# Refining a nanobody against dihydromonapterin reductase

The target is dihydromonapterin reductase, an enzyme from Gammaproteobacteria. The site is a partly hydrophobic helical surface bordered by loops.

Target sequence: MKSLTPALRAIIHNASEWKPETRDTALCDTLQAMMQVHVAAPYLLNHELESLLRGHGQAGSDIIHLTDYVAERGSDKHIAYAASKAALENMTLSFALKLAPEVKVNAIAPALIMFNTDDDADYRQRSLNKSLMKIAPGEQEIVRLVEYLLASRYVTGRSHAVDGGRHLR

Starting nanobody: QVQLVESGGGLVRPGGSLRLSCAASGSTSRNILTGWYRQAPGKQRELVARIFSSGITDYADSVKGRFTISRDNAKNAVYLQMNSLKPEDTAVYYCNALYFDGELTQYWGQGTQVTVSS

Folding the sequences together gives this model.
């Protein structure tokens, strides 16, 4: 998109890739990929689009980072991924400080939201058992939160977990 | 994949009315919001009106009281009724929509010209 793109009311960073650390992938490549997608790309885009986001005047603008509940809990199987999402959580704070009051900056930190059609019954049951609420709530949980954040005049610099209490397990 | 198709633009005299339509196709994803933006020559694109899936609406100050955004869920369409049009409303009007289906994606229409001139 060219630097002359019209002023936008919201930028939502949701490019995400999740790869387990496996024996088939060099550790450096995994780390670089996770940091590029979850950290470098949002960092550069937020800076590049800053003037466009501030151009809305009194209406205000939003940046939303899609993070992950593991960012604050950690993961023994997805260390590079969790680290990259933790960096994105901190960037939420830093950009909120930098861009206030013209631009609100928040994160959404999900756990299980919905299953793929290919997920078998045993996998589904094990996954449901990992949270306190024991459901896959579906897309509407994210939709309602995004609506709340975009409509708010006051909420900025926060990570909003949608994890069914999994962070406590 | 979502495709947005705008229609209803044209030439009108000052004080006239137009109704823009934005029809969405090609997706089972959840719409979060749909809005109208406009860009006049030499100016930045600006928000005109937006409507959330919940029905909450938001308007630019310059169009409040004259423009109304609405949604028809059965037709998967969003409308912008533009009344009391002024020459300064002349612009290309773009539909924009935000969807979620595991990731958040914005889509833009190609734009429709609105010209208000005597």
């Amino acid at each position: 998109m060219k630097s002359l793109t019209p002023a936008l009311r919201a930028i939502i960073h949701n490019a995400s890739e999740w790869k387990p650390e496996t024996r088939d992938t060099a550790l450096c490549d995994t780390l670089q990929a996770m940091m590029q997608v979850h950290v470098a790309a949002p960092y550069l885009l937020n800076h590049e689009l800053e003037s466009l986001l501030r151009g809305h005047g009194q209406a205000g603008s939003d940046i939303i980072h899609l993070t992950d509940y593991v960012a604050e809990r950690g993961s023994d199987k997805h260390i590079a991924y969790a680290a990259s999402k933790a960096a994105l959580e901190n960037m939420t704070l830093s950009f909120a400080l930098k861009l206030a009051p013209e631009v609100k900056v928040n994160a959404i930190a999900p756990a299980l939201i919905m299953f793929n059609t290919d997920d078998d019954a045993d996998y589904r049951q094990r996954s449901l058992n990992k949270s306190l609420m024991k459901i896959a709530p579906g897309e509407q949980e994210i939709v309602r939160l995004v609506e709340y954040l975009l409509a708010s005049r006051y909420v900025t610099g926060r990570s909003h977990a949608v994890d069914g209490g999994r962070h406590l397990r | 994949q979502v495709q947005l198709v705008e229609s209803g633009g044209g030439l009108v005299r000052p004080g006239g009315s137009l109704r823009l339509s934005c029809a969405a196709s090609g997706s089972t994803s959840r719409n979060i919001l749909t809005g109208w933006y406009r860009q006049a020559p030499g100016k930045q694109r600006e928000l005109v009106a937006r409507i959330f899936s919940s029905g909450i609406t938001d308007y630019a100050d310059s169009v409040k009281g004259r423009f109304t955004i609405s949604r028809d869920n059965a037709k998967n369409a969003v409308y912008l009724q533009m009344n009391s049009l002024k020459p300064e409303d002349t612009a290309v009007y773009y539909c924009n929509a935000l969807y979620f289906d595991g990731e958040l994606t914005q889509y833009w229409g190609q734009g429709t010209q609105v010209t208000v001139s005597s």

Numbering runs sequentially along each chain, without an antibody scheme. Target I142, V143, V146 and L150 form a nonpolar patch, flanked by polar E139, Q140 and E147. The starting binder covers it with I32 (CDR1), F52 (CDR2), and F100 and L104 (CDR3).

All structures and outcomes here are computed estimates, not measurements. Each candidate is built from, and compared with, the best design so far: the incumbent.

## R30I/I32V/D101N

With R30I/I32V/D101N, predicted affinity is essentially unchanged, and the starting design stays. In CDR1, I30 gives up arginine's hydrogen bond to target Q140 but still lies against E139 and V143. The smaller binder V32 keeps contact with target V143 and V146, while position 101 in CDR3 only grazes target E139 either way.

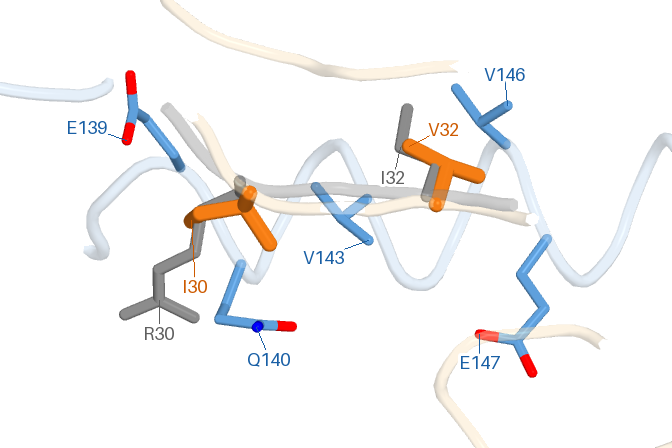
R30I/I32V beside target E139, Q140, V143 and V146, with old side chains gray, new ones orange and target residues blue. Here and below, any dashes link polar atoms that lie close in one sampled model; some don't hold up in repeat predictions, and the text doesn't count them.

## F100L/Q106E

The F100L/Q106E candidate ranks lower. Of these CDR3 residues, F100 rests against target E139, I142 and V143, whereas Q106 has no consistent partner. The candidate cannot be placed reliably on the target. Leucine may cover the patch less well than a ring, although the added charge could also matter.

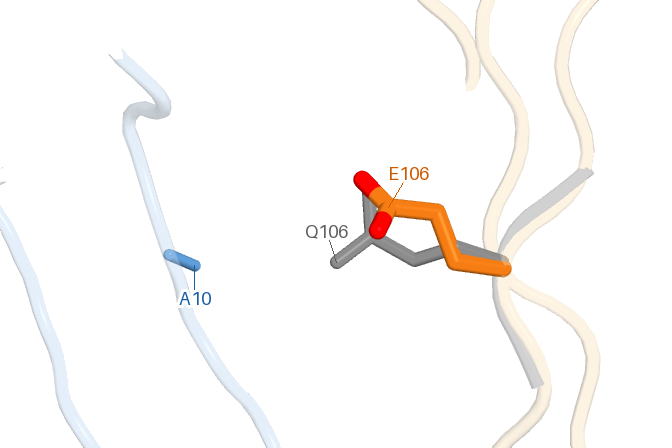
Q106E near target A10, with the variant superimposed on the earlier design's pose.

## N31S/E103I

Predicted affinity decreases with N31S/E103I. In the incumbent, N31 (CDR1) only brushes target V143, and E103 (CDR3) only brushes target N14. Such marginal contacts do not explain why the candidate lacks a dependable binding geometry.

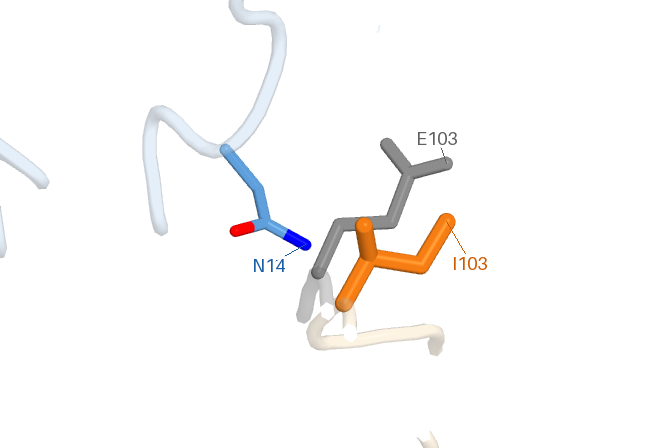
E103I beside target N14.

## S53R/F100Y

S53R/F100Y improves the modelled interface and becomes the incumbent. In CDR2, the longer R53 hydrogen-bonds to target Q140 instead of E147. Binder Y100 keeps a ring against target E139 and I142 while exchanging V143 for M114. Binder R30 also leaves target V143 and forms a salt bridge with E139. Either substitution could supply the gain.

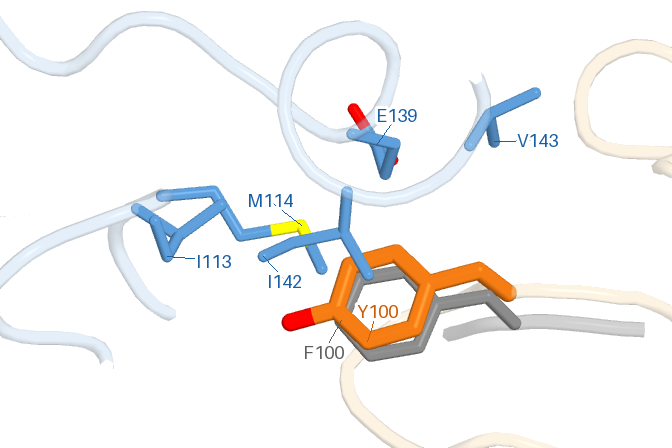
F100Y among target M114, E139, I142 and V143.

## S29A/Y100R

The modelled interface deteriorates sharply with S29A/Y100R, and no reliable placement emerges. Binder S29 (CDR1) scarcely reaches target Q140, so losing Y100 is the likelier cause. Arginine might seem suited to target E139, but a flexible, charged chain probably cannot replace a ring against nonpolar M114 and I142.

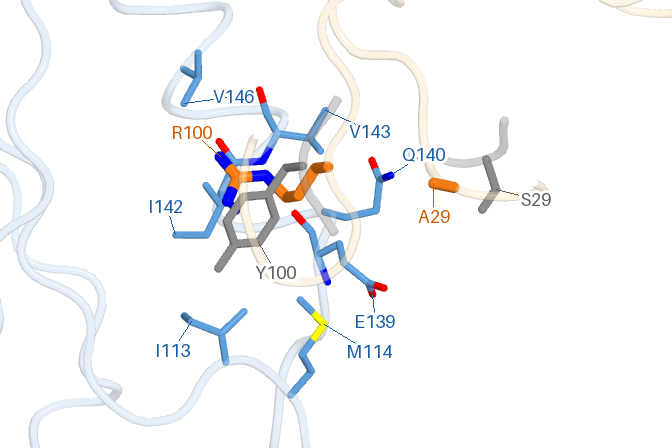
S29A/Y100R overlaid on the earlier design's pose, near target M114, E139, Q140 and I142.

## I32V/G102R

I32V/G102R ranks about level with the incumbent and is not kept. Binder V32 holds target V143 and V146 but no longer reaches E147. In CDR3, R102 lies against target M114, which glycine only skims, and hydrogen-bonds to N116. New contacts alone do not guarantee a higher rank.

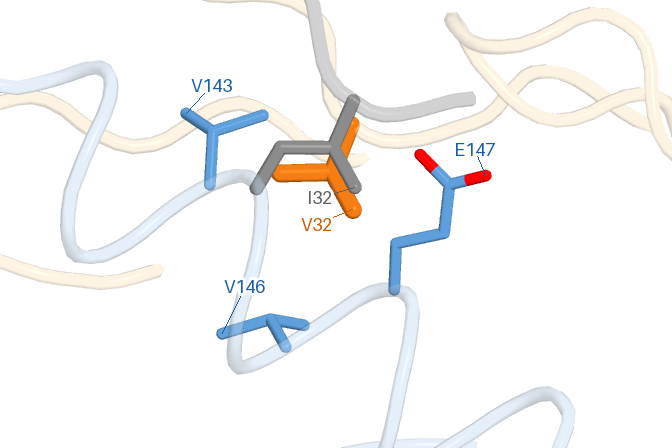
I32V beside target V143, V146 and E147.

## N31L/G102R

Predicted affinity increases with N31L/G102R, and both substitutions carry forward. Binder R102 again engages target M114 and N116, now also hydrogen-bonding to the F115 backbone. Arginine's reach and multiple donors plausibly suit this loop. Binder L31, like asparagine, only grazes target V143, but without a test of G102R alone the credit cannot be divided.

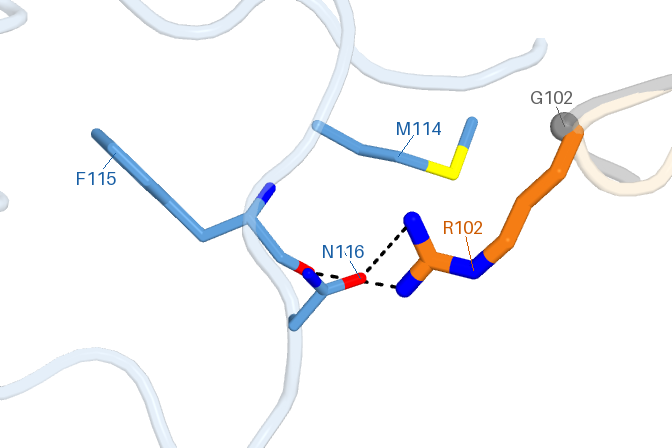
G102R beside target M114, F115 and N116.

## R30I/R53S/R102G

The R30I/R53S/R102G candidate ranks lower. Binder I30 meets target E139 and V143 but cannot form the salt bridge, and G102 abandons the target's M114–N116 loop. Position 53 makes little contact before or after. Binder S29 and Y37 also lose target Q140 and L8, respectively. The missing polar bonds may contribute, though no single cause is isolated.

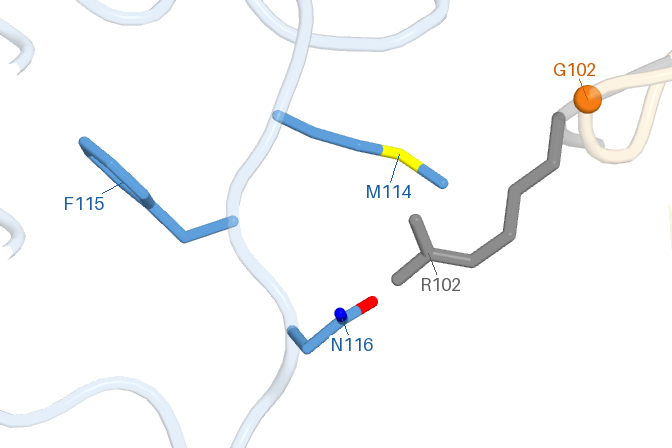
R102G beside target M114, F115 and N116.

## R53S/Y100F

R53S/Y100F decreases predicted affinity steeply, leaving the binding geometry uncertain. Binder R53 makes only glancing contacts in this incumbent, while Y100 sits against target M114, E139 and I142, suggesting that its hydroxyl matters here. Both replacements are starting residues, so their effect may depend on the other substitutions now present.

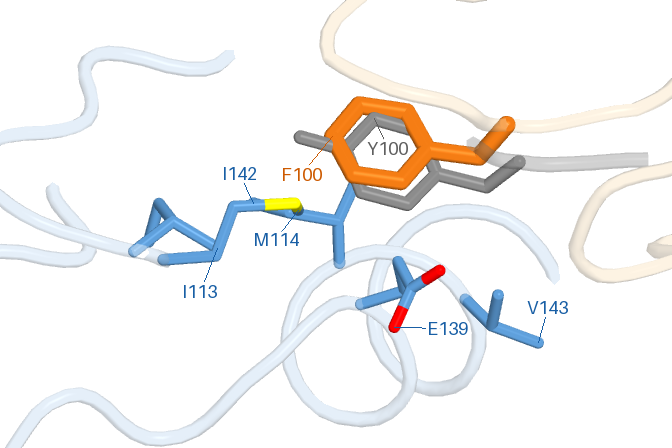
Y100F among target M114, E139, I142 and V143.

## F52L/E103D

With F52L/E103D, the modelled interface deteriorates greatly, and the candidate finds no trustworthy position. Binder F52 covers target E147, L150 and A151, whereas E103 merely skirts target K2 and N14. Losing the broad aromatic face is the more plausible explanation.

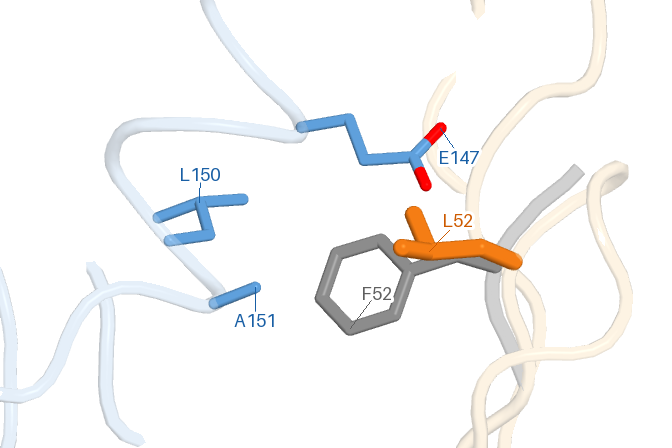
F52L mapped onto the earlier design's pose, near target E147, L150 and A151.

## I32V/I56L

I32V/I56L ranks higher and takes over as incumbent. Binder V32 again keeps target V143 and V146 while releasing E147. In CDR2, L56 lightly touches target A151 as well as E147, and framework Y37 loses target L8. These contacts do not explain the gain. Earlier candidates with I32V ranked level, which points tentatively to L56 or the changed background.

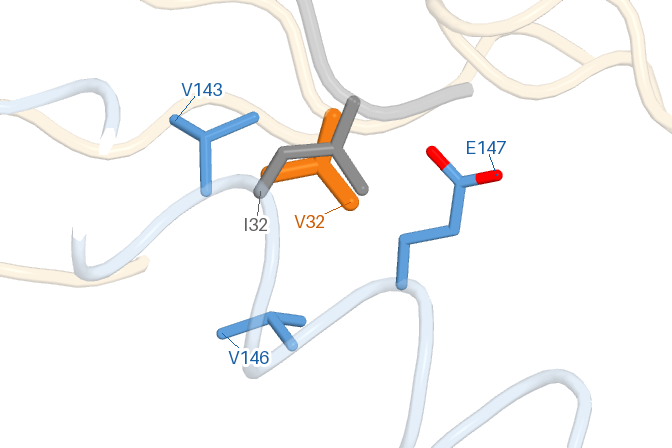
I32V next to target V143, V146 and E147.

## L33Y/F52L/L56F

Predicted affinity decreases markedly with L33Y/F52L/L56F. Binder Y33 (CDR1) settles against target L150, but L52 only skims the surface that phenylalanine covers, and F56 has no stable partner. Hydrogen bonds from binder R50 to the target L150 backbone and from binder S54 to target E147 disappear. This second large drop involving F52L suggests that the ring helps seat CDR2.

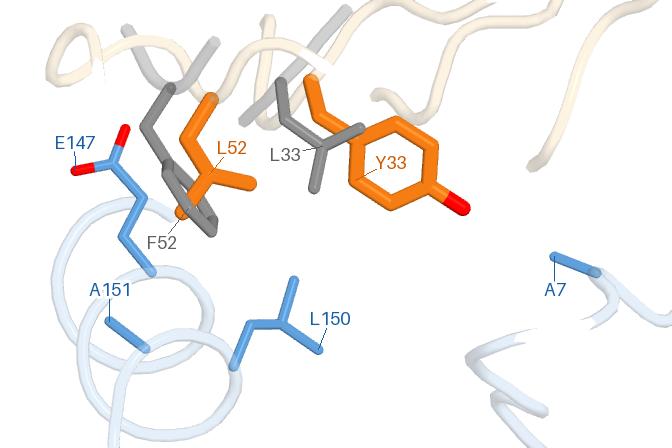
F52L/L33Y near target A7, E147, L150 and A151.

## R53K/Y100A

R53K/Y100A ranks far lower, with no credible bound arrangement. Lysine keeps the charge of binder R53 but may not reproduce its hydrogen bond to target Q140. Alanine removes the ring that meets target M114, E139 and I142, a likely cost given the other nonaromatic replacements there.

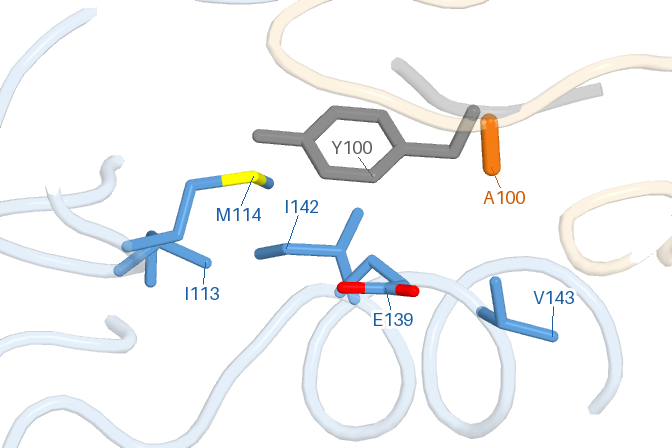
Y100A placed on the earlier design's pose, near target M114, E139 and I142.

## L33Y/R53S/D101H

The modelled interface improves with L33Y/R53S/D101H, giving a new incumbent. Binder Y33 rests on target L150, which leucine hardly reaches. Unlike the unengaged aspartate, H101 contacts target M114 and hydrogen-bonds to E139, and the binder R102 backbone also bonds to that glutamate. Removing a negative charge near it may help.

These gains apparently outweigh the losses: binder position 53 gives up its bond to target Q140, binder S29 its bonds to target E139 and Q140, and binder R30 its packing against target E139.

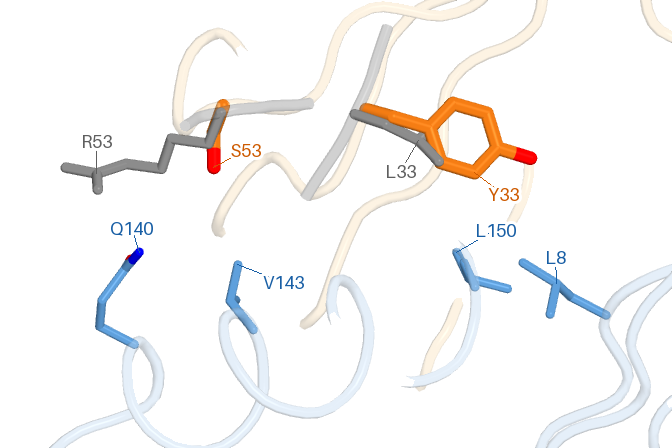
R53S/L33Y near target L8, Q140, V143 and L150.

## S29G/T105N

S29G/T105N leaves predicted affinity about the same, so the incumbent stands. Neither original residue has a steady target partner. Binder G29 just reaches target E139, and N105 (CDR3) just reaches target N14. Binder R30 regains contact with target E139, without evident net benefit.

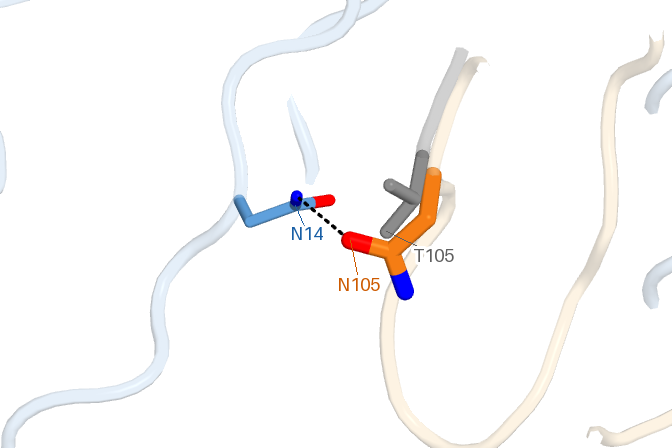
T105N beside target N14.

## The resulting design

The best design carries N31L/I32V/L33Y/I56L/F100Y/D101H/G102R, with position 53 back to serine. It ranks far higher than the start, and its interface is confidently predicted.

Final nanobody: QVQLVESGGGLVRPGGSLRLSCAASGSTSRLVYTGWYRQAPGKQRELVARIFSSGLTDYADSVKGRFTISRDNAKNAVYLQMNSLKPEDTAVYYCNALYYHRELTQYWGQGTQVTVSS

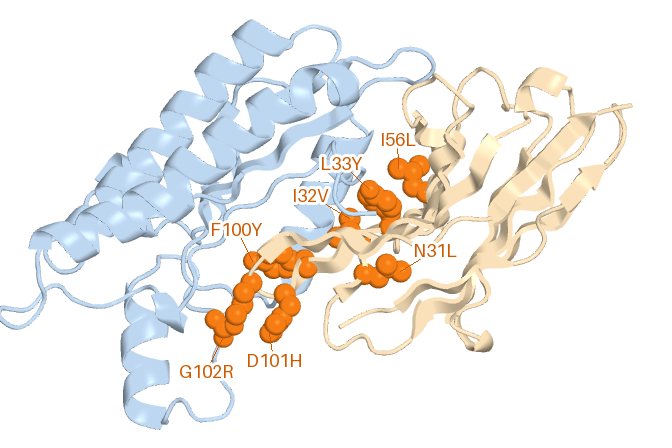
The final complex, with the target pale blue, the binder pale orange and side chains that differ from the start as orange spheres.

## What this target wants from a binder

Because substitutions came in groups, these preferences are inferences. The predictions favor two aromatic anchors: binder F52 against target E147 and L150, and binder Y100 against target E139 and I142. Every candidate that removes either ring ranks lower. Valine or isoleucine at binder position 32 suits target V143 and V146, while binder Y33 and L104 cover target L150 and V146, respectively.

Around this core, the predictions favor hydrogen-bonding side chains: binder H101 for target E139, R102 for target N116, R50 for the target L150 backbone, and S54 for target E147. Binder position 53 accepts serine or arginine, depending on its neighbors.

The changes to avoid are leucine at binder position 52, nonaromatic residues at 100, and stripping several polar contacts at once. Even phenylalanine at 100 fares poorly when restored together with S53.